# Meeting a glycine-rich loop and a charged helix

How does a small protein hold on to a surface that offers mostly bare backbone in one place, and a mix of greasy and charged side chains next door? That is the problem posed by this site on a bacterial acylneuraminate cytidylyltransferase family protein.

The target sequence: MPIAPFVFGIIPARGGSKGLPGKNLRRLGALSLIGHAVASAREARLLSRFIVSTDSPVIAEEAGRHGAEVPFVRPAELASDQAGMLGVLQHAVRWLESAAGVRPDLVVTLQPTSPFRVGADIDRTIEKVSATGADSAQTLCEASYHPFFMKTLEGDRTVALFPDGHKYVRRQDAPAVYQPSGAVYVTRYHVLMEQGHILGDDNRGVVMGFEASANIDTEWDFMLAELILREGRAPIPPARR

The starting design, a helical minibinder of 77 residues: MDLRELLVEVFYEEADDGRSDESLDRVRVKAKRRLKEELGIEFDSEIFIALIDIWYTSKSLEEAVERFIEEVRRKVQ

The two are predicted to dock like this:
């Protein structure tokens, strides 16, 4: 009998967001952003365990109200504006190994900034790695602005961001491009812990729809997410609306 | 001390420097303790959720405390 992989979820939620004060605690529909993240993790069928990593006692209490495990206070050096996600994830994995005696096969990153992710998005991304043997997978959405038409400025002179973009006069003629949704990352243990990467050399994509991919960093993003929800377009279960 | 006086004191003592995640935590801790000890009011999940919503949606500390007073009053009849 094959042994099922141990799949460890991490919801990174620091306090002190500058772009949107109290971001992870802001209410969007029925739940806070951290509440949506916890709810999506509970909806997933393929997570073996998940935790919230936070430096904030209020975020810890809110996550706990939703039934999430908050097993430690994130060290201050990993909660600064300059702290990288890699260190946050590695710290959580080291905790799991030390405190629970478990080495995860897969590590799943679930950012609260993607409030419309659902358990099926998590499961599909886990399955992508398991089925293909890839190093990692991430959720994507179709790019809002095609990079072939983007410019930089030298003074007031435009410079094409990608010189080859001049080959395509119309957007519909350019190849499809995708941007990170930020909703789900799945990474094999050795890629994360030994190689020090969230995205390995063999990285696969799982495409999400536009509304599902809403990403919240600013007040403007939050207003757009509220609009999506008000218009009945948010692809989340009714209990989260 | 009545409910209004207690909460005004807590809010202005702990959030004089403005409404941040840190001052929210200080207000939460002190309000929970003082409401229980001085007035016998339990700081439950509904009050906690209300405090978070009020903290980030109010225009000023004054508005925040007034809204929170009203919310706590509603809960205790």
């Amino acid at each position: 009998m094959p042994i099922a992989p141990f799949v460890f979820g991490i919801i990174p939620a620091r306090g002190g967001s500058k772009g949107l004060p109290g971001k992870n605690l802001r209410r969007l529909g029925a739940l806070s952003l951290i509440g949506h993240a916890v709810a999506s993790a509970r909806e997933a069928r393929l997570l073996s365990r998940f935790i919230v990593s936070t430096d904030s006692p209020v975020i810890a209490e809110e996550a706990g109200r939703h039934g999430a495990e908050v097993p430690f206070v994130r060290p201050a050096e990993l909660a600064s504006d300059q702290a990288g996600m890699l260190g946050v994830l590695q710290h959580a994995v080291r905790w799991l190994e030390s405190a629970a005696g478990v080495r995860p096969d897969l590590v799943v990153t679930l950012q609260p900034t993607s409030p419309f992710r659902v358990g099926a998005d998590i499961d599909r991304t886990i399955e992508k790695v398991s089925a293909t043997g890839a190093d990692s997978a991430q959720t994507l959405c179709e790019a809002s602005y095609h990079p072939f038409f983007m410019k930089t400025l030298e003074g007031d002179r435009t410079v094409a961001l990608f010189p080859d973009g001049h080959k395509y006069v119309r957007r519909q003629d350019a190849p499809a491009v995708y941007q990170p949704s930020g909703a789900v990352y799945v990474t094999r243990y050795h890629v994360l812990m030994e190689q020090g990467h969230i995205l390995g050399d063999d990285n696969r994509g799982v495409v999400m729809g536009f509304e599902a991919s809403a990403n919240i960093d600013t007040e403007w993003d939050f207003m757009l997410a509220e609009l999506i929800l008000r218009e009945g377009r948010a692809p989340i279960p009714p209990a989260r609306r | 001390m009545d409910l209004r006086e207690l909460l005004v004191e807590v809010f202005y003592e702990e959030a004089d420097d403005g409404r941040s995640d840190e001052s929210l935590d200080r207000v939460r801790v002190k309000a929970k303790r003082r409401l229980k000890e001085e007035l016998g009011i339990e700081f439950d999940s509904e009050i906690f959720i209300a405090l978070i919503d009020i903290w980030y949606t109010s225009k000023s500390l004054e508005e925040a405390v007034e809204r929170f007073i009203e919310e706590v009053r509603r809960k205790v009849q």

The target's site includes loop residues G16, S17, P21 and G22, and helical residues L25, P57, V58, E61, E62 and R65. Every structure and outcome here comes from computational prediction, not measurement. Each step edits the best design so far, called the reference, and is compared with it.

## 1. What does Y56D do?

The binder's Y56, on helix 3, rests against target P21, G22, L25 and R26. With aspartate there, the design is predicted to bind worse, and the model cannot place it reliably. A short, charged side chain probably cannot cover the surface that the ring did.

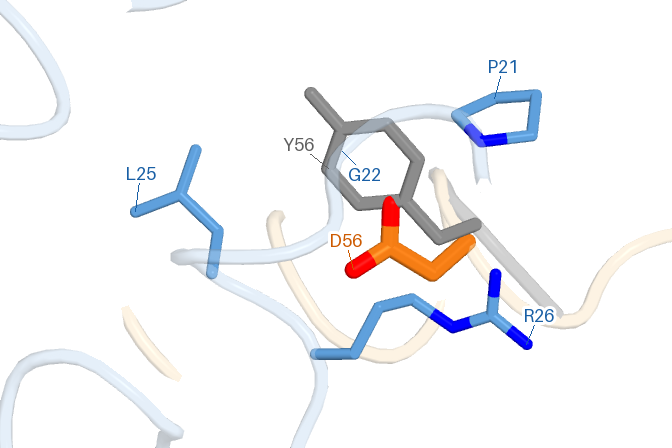
Y56D overlaid on the reference pose near P21, G22, L25 and R26, with the old side chain gray, the new one orange and target residues blue. Here and below, any dashes link polar atoms that lie close in one sampled model; the discussion ignores those that don't recur across predictions.

## 2. How do L24I, F48V and D53E fare?

Binder L24, on helix 2, touches target V58. On helix 3, F48 spans target V58, E61, E62 and R65, while D53 grazes R27. The trio is computed to be unfavorable, with no settled binding position. Valine's shorter reach is a plausible cause, but the edits cannot be separated.

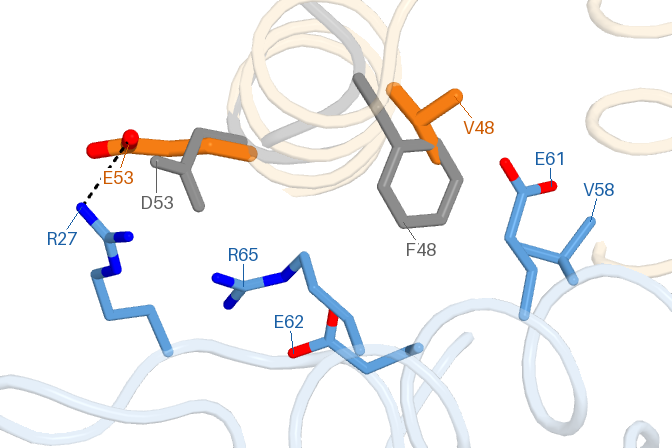
F48V and D53E near target R27, V58, E61, E62 and R65.

## 3. What about I49L and I52H?

On helix 3, I49 leans on target R65, and I52 meets target L25 and V58. This variant is less likely to bind, by the model, and its placement is uncertain. Polar histidine may suit that greasy pair poorly, though I49L could also matter.

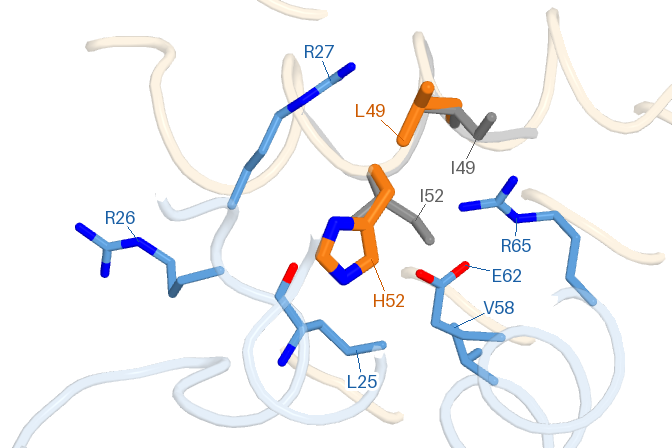
I49L and I52H overlaid on the reference pose near target L25, V58 and R65.

## 4. Where do R28S, F48K and D53E lead?

R28, on helix 2, forms a salt bridge with target E61. F48 covers V58 and the charged residues beside it, and D53 sits at the fringe. A weaker binder is expected, and no clear pose emerges. Lysine might pair with a glutamate, but that apparently does not offset losing both the ring and the arginine.

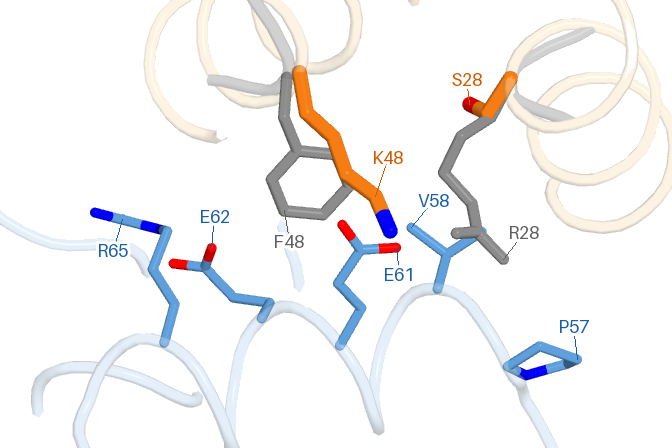
F48K and R28S overlaid on the reference pose near target V58, E61, E62 and R65.

## 5. What comes of K30R, D53E and Y56F?

K30, on helix 2, has no lasting target contact, D53 brushes R27, and Y56 lies over the P21 region. Conservative as they look, these edits are predicted to bind worse, without a dependable pose. The tyrosine hydroxyl may matter, but the contacts do not explain the result.

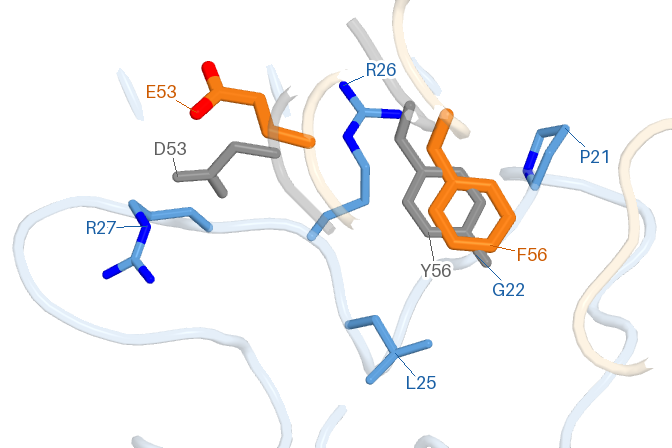
Y56F and D53E near target P21, G22, L25, R26 and R27.

## 6. How does Y56E compare?

This edit again replaces the ring lying on target P21, G22, L25 and R26. It is computed to be unfavorable, and the binder's position is unresolved. Both acids fall short despite the nearby R26, which suggests that packing matters more here than opposite charge.

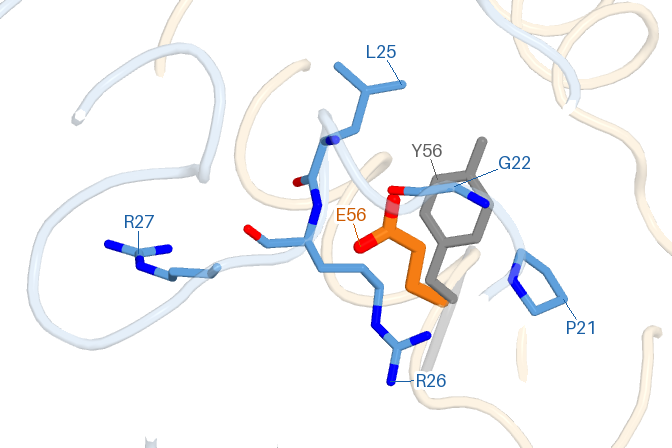
Y56E overlaid on the reference pose near target P21, G22, L25 and R26.

## 7. What follows from D44S and K75V?

Binder D44 lies in a loop and K75 on helix 4, and neither touches the target consistently. The pair is predicted to bind better, so both edits enter the reference. The new residues make no regular contact either, leaving the gain unexplained by the interface.

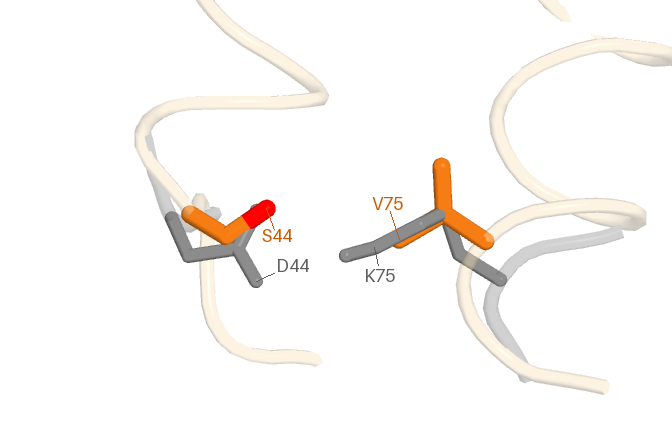
D44S and K75V, with no target residue close enough to draw.

## 8. What happens with D21S, F48L and Y56M?

D21, on helix 2, hydrogen bonds to the backbone of target G16, while F48 and Y56 supply aromatic packing. The model finds this variant much less likely to bind and gives it no reliable placement. Leucine and methionine keep the hydrophobicity but lack flat faces, and serine may be too short for the loop.

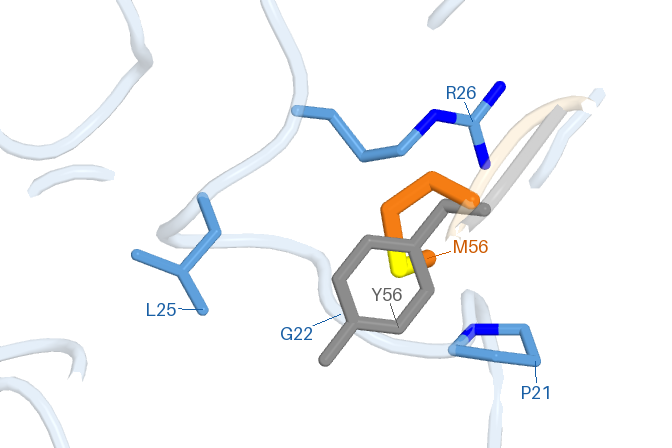
Y56M overlaid on the reference pose near target P21, G22, L25 and R26.

## 9. Does T57S change anything?

The binder's T57, on helix 3, makes no persistent target contact. Predicted binding is about the same, and the reference keeps threonine. Serine also stays clear of the target, so the missing methyl group seems unimportant.

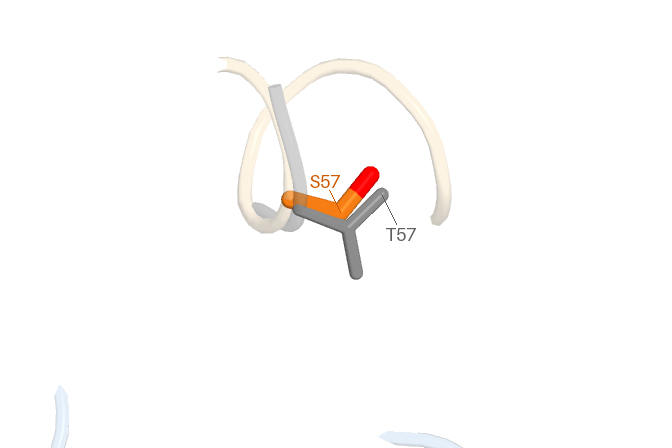
T57S, with no target residue close enough to draw.

## 10. How do D21E, D25F and F48I turn out?

D21 bonds to target G16, D25 on the same helix sits against P57 and V58, and F48 covers the target helix. A far weaker binder is expected, with no trustworthy pose. A bulky ring at 25 may crowd the target, although either other edit could be responsible.

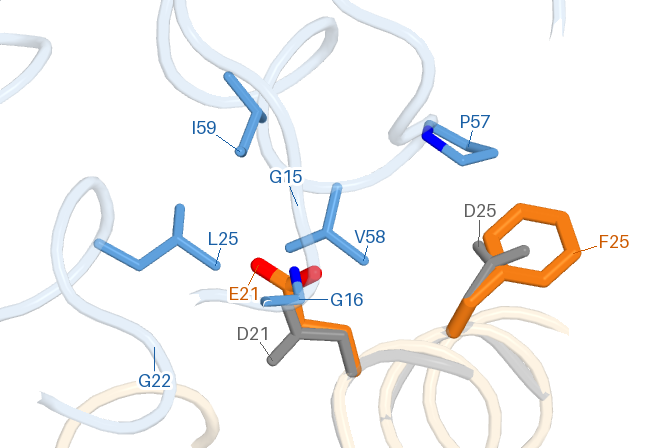
D25F and D21E overlaid on the reference pose near target G16, G22, P57 and V58.

## 11. What do D17E, R28Y and S45E do?

Binder D17 sits in a loop without regular target contact. R28 now touches target V58 as well as pairing with E61, and S45, on helix 3, only skims R65. The combination is predicted to bind far better, and all three edits join the reference.

Y28 lies against P57, V58 and E61 and hydrogen bonds to E61. E45 packs against R65 and forms a salt bridge with it, while E17 stays out of contact. Elsewhere, D21 settles against G16 and adds backbone bonds to S17 and G22, as D25 loses its packing on V58 and Y56 leaves L25 and R26. The ring's coverage and the new charge pair probably help, but neither is tested alone.

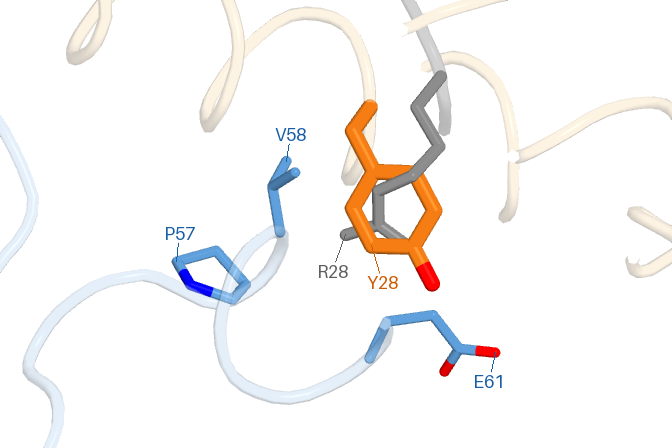
R28Y beside target P57, V58 and E61.

## 12. What is the effect of D21W?

D21 now hydrogen bonds to the backbone of target G16, S17 and G22. Swapping it for tryptophan is computed to be highly unfavorable. W21 bonds to the G15 backbone and touches G15, G22, L25, S56 and I59, but the original bonds vanish, binder I52 loses L25, and Y56 loses P21. Extra bulk appears a poor substitute for a compact carboxylate, which can accept hydrogen bonds from backbone NH groups.

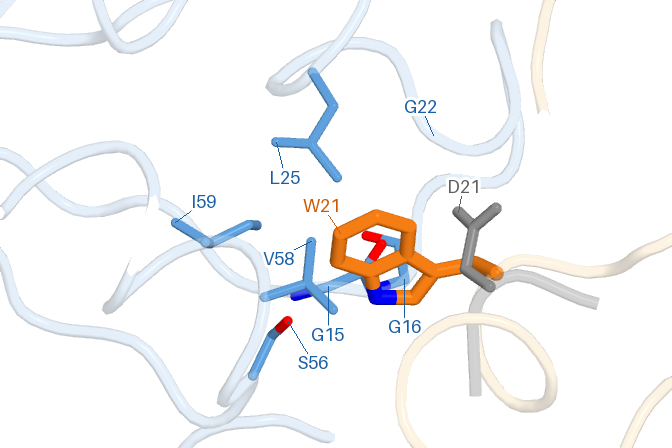
D21W among target G15, G16, G22, L25, S56 and I59.

## 13. What about D21N, F48W and Y56F?

D21 holds the loop, F48 spans the target helix, and Y56 rests on P21 and G22. The variant is predicted to bind much worse, and its pose is uncertain. Asparagine keeps aspartate's size without its charge, which may weaken the loop bonds, though the altered rings could contribute too.

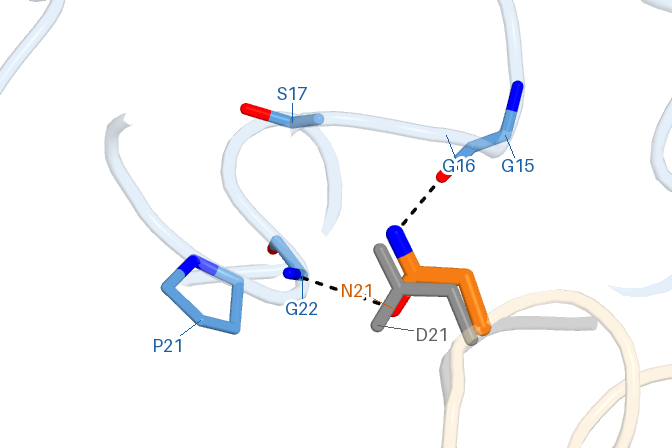
D21N beside target G15, G16, S17, P21 and G22.

## 14. Where do D21F, E45I and Y56R lead?

These edits replace the loop-binding aspartate, the partner of target R65, and the ring on P21 and G22. By the model, binding becomes far less likely, with no convincing placement. Phenylalanine cannot make aspartate's hydrogen bonds and isoleucine cannot form a salt bridge, so several losses probably combine.

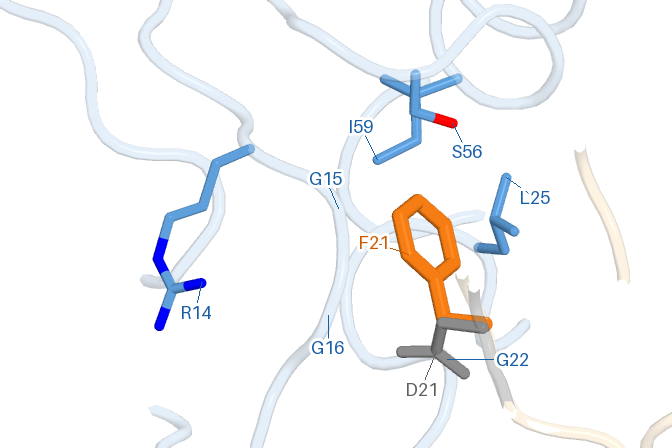
D21F overlaid on the reference pose near target G15, G16, G22 and L25.

## 15. What does S23A do?

Binder S23, on helix 2, has no sustained contact with the target. The edit is expected to give a stronger binder and is carried forward. A23 makes no regular contact either, and D21 even loses its bond to G16 while keeping those to S17 and G22. Alanine favors helices, so it may steady this one, but the contacts offer no explanation.

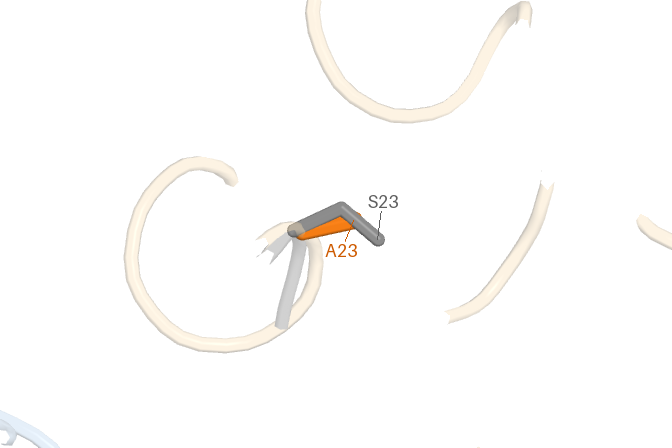
S23A, with no target residue close enough to draw.

## 16. How do D25A and F48V fare?

D25 now touches target S56 and P57 and hydrogen bonds to S56 and the V58 backbone. F48 still spans V58, E61, E62 and R65. Shrinking both is computed to be strongly unfavorable, leaving the pose in doubt. The likely cost is losing polar bonds at the start of the target helix together with packing farther along it.

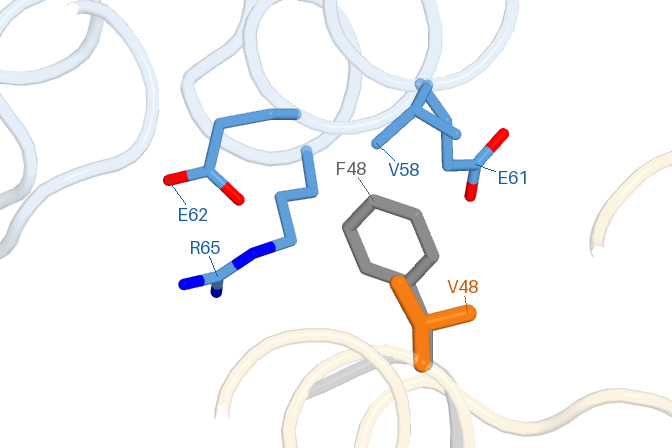
F48V overlaid on the reference pose near target V58, E61, E62 and R65.

## 17. What comes of D21E and F48M?

D21 touches target G16 and bonds to the S17 and G22 backbone, while F48 covers the target helix. This design is predicted to bind far worse. E21 touches G15 and G16 but bonds only to the G16 backbone, and M48 retains just E61. Glutamate may be too long for the loop and methionine too narrow for the helix, though their shares are unknown.

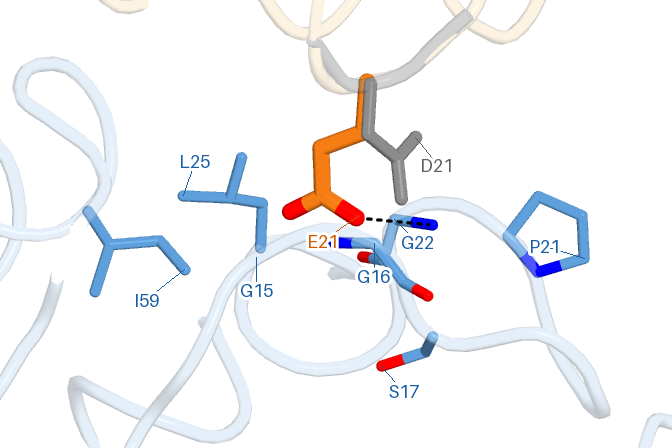
D21E beside target G15, G16, S17, P21 and G22.

## What this target wants

The best design comes from step 15 and carries D17E, S23A, R28Y, D44S, S45E and K75V. It has a confidently modelled interface and is predicted to bind far better than the start.

Its sequence: MDLRELLVEVFYEEADEGRSDEALDRVYVKAKRRLKEELGIEFSEEIFIALIDIWYTSKSLEEAVERFIEEVRRVVQ

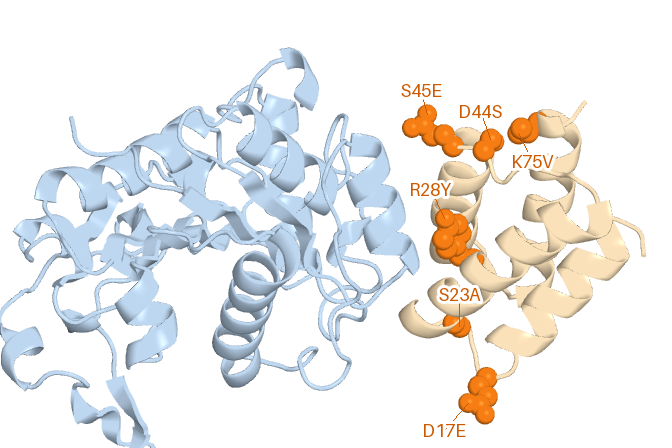
The final complex, with the target pale blue, the binder pale orange and side chains that differ from the start shown as orange spheres.

On binder helix 2, the predictions favor aspartate at 21 for the glycine-rich loop and at 25 for target S56 and the V58 backbone. They favor tyrosine at 28, covering P57 and V58 while bonding to E61, with hydrophobic L24 and V29 alongside.

On helix 3, they favor glutamate at 45 opposite target R65, phenylalanine at 48 across the target helix, and tyrosine at 56 over P21 and G22. I49 adds packing against R65, and I52 against L25 and V58. The evidence for most of these positions comes from combined edits. Every variant that changes F48 is computed to be unfavorable, for example, but none changes it alone.

The clearest things to avoid are tryptophan at 21 and an acid at 56, each predicted to weaken binding by itself. Positions away from the target also deserve attention, since the model favors S23A and the D44S and K75V pair although none of these residues makes lasting contact.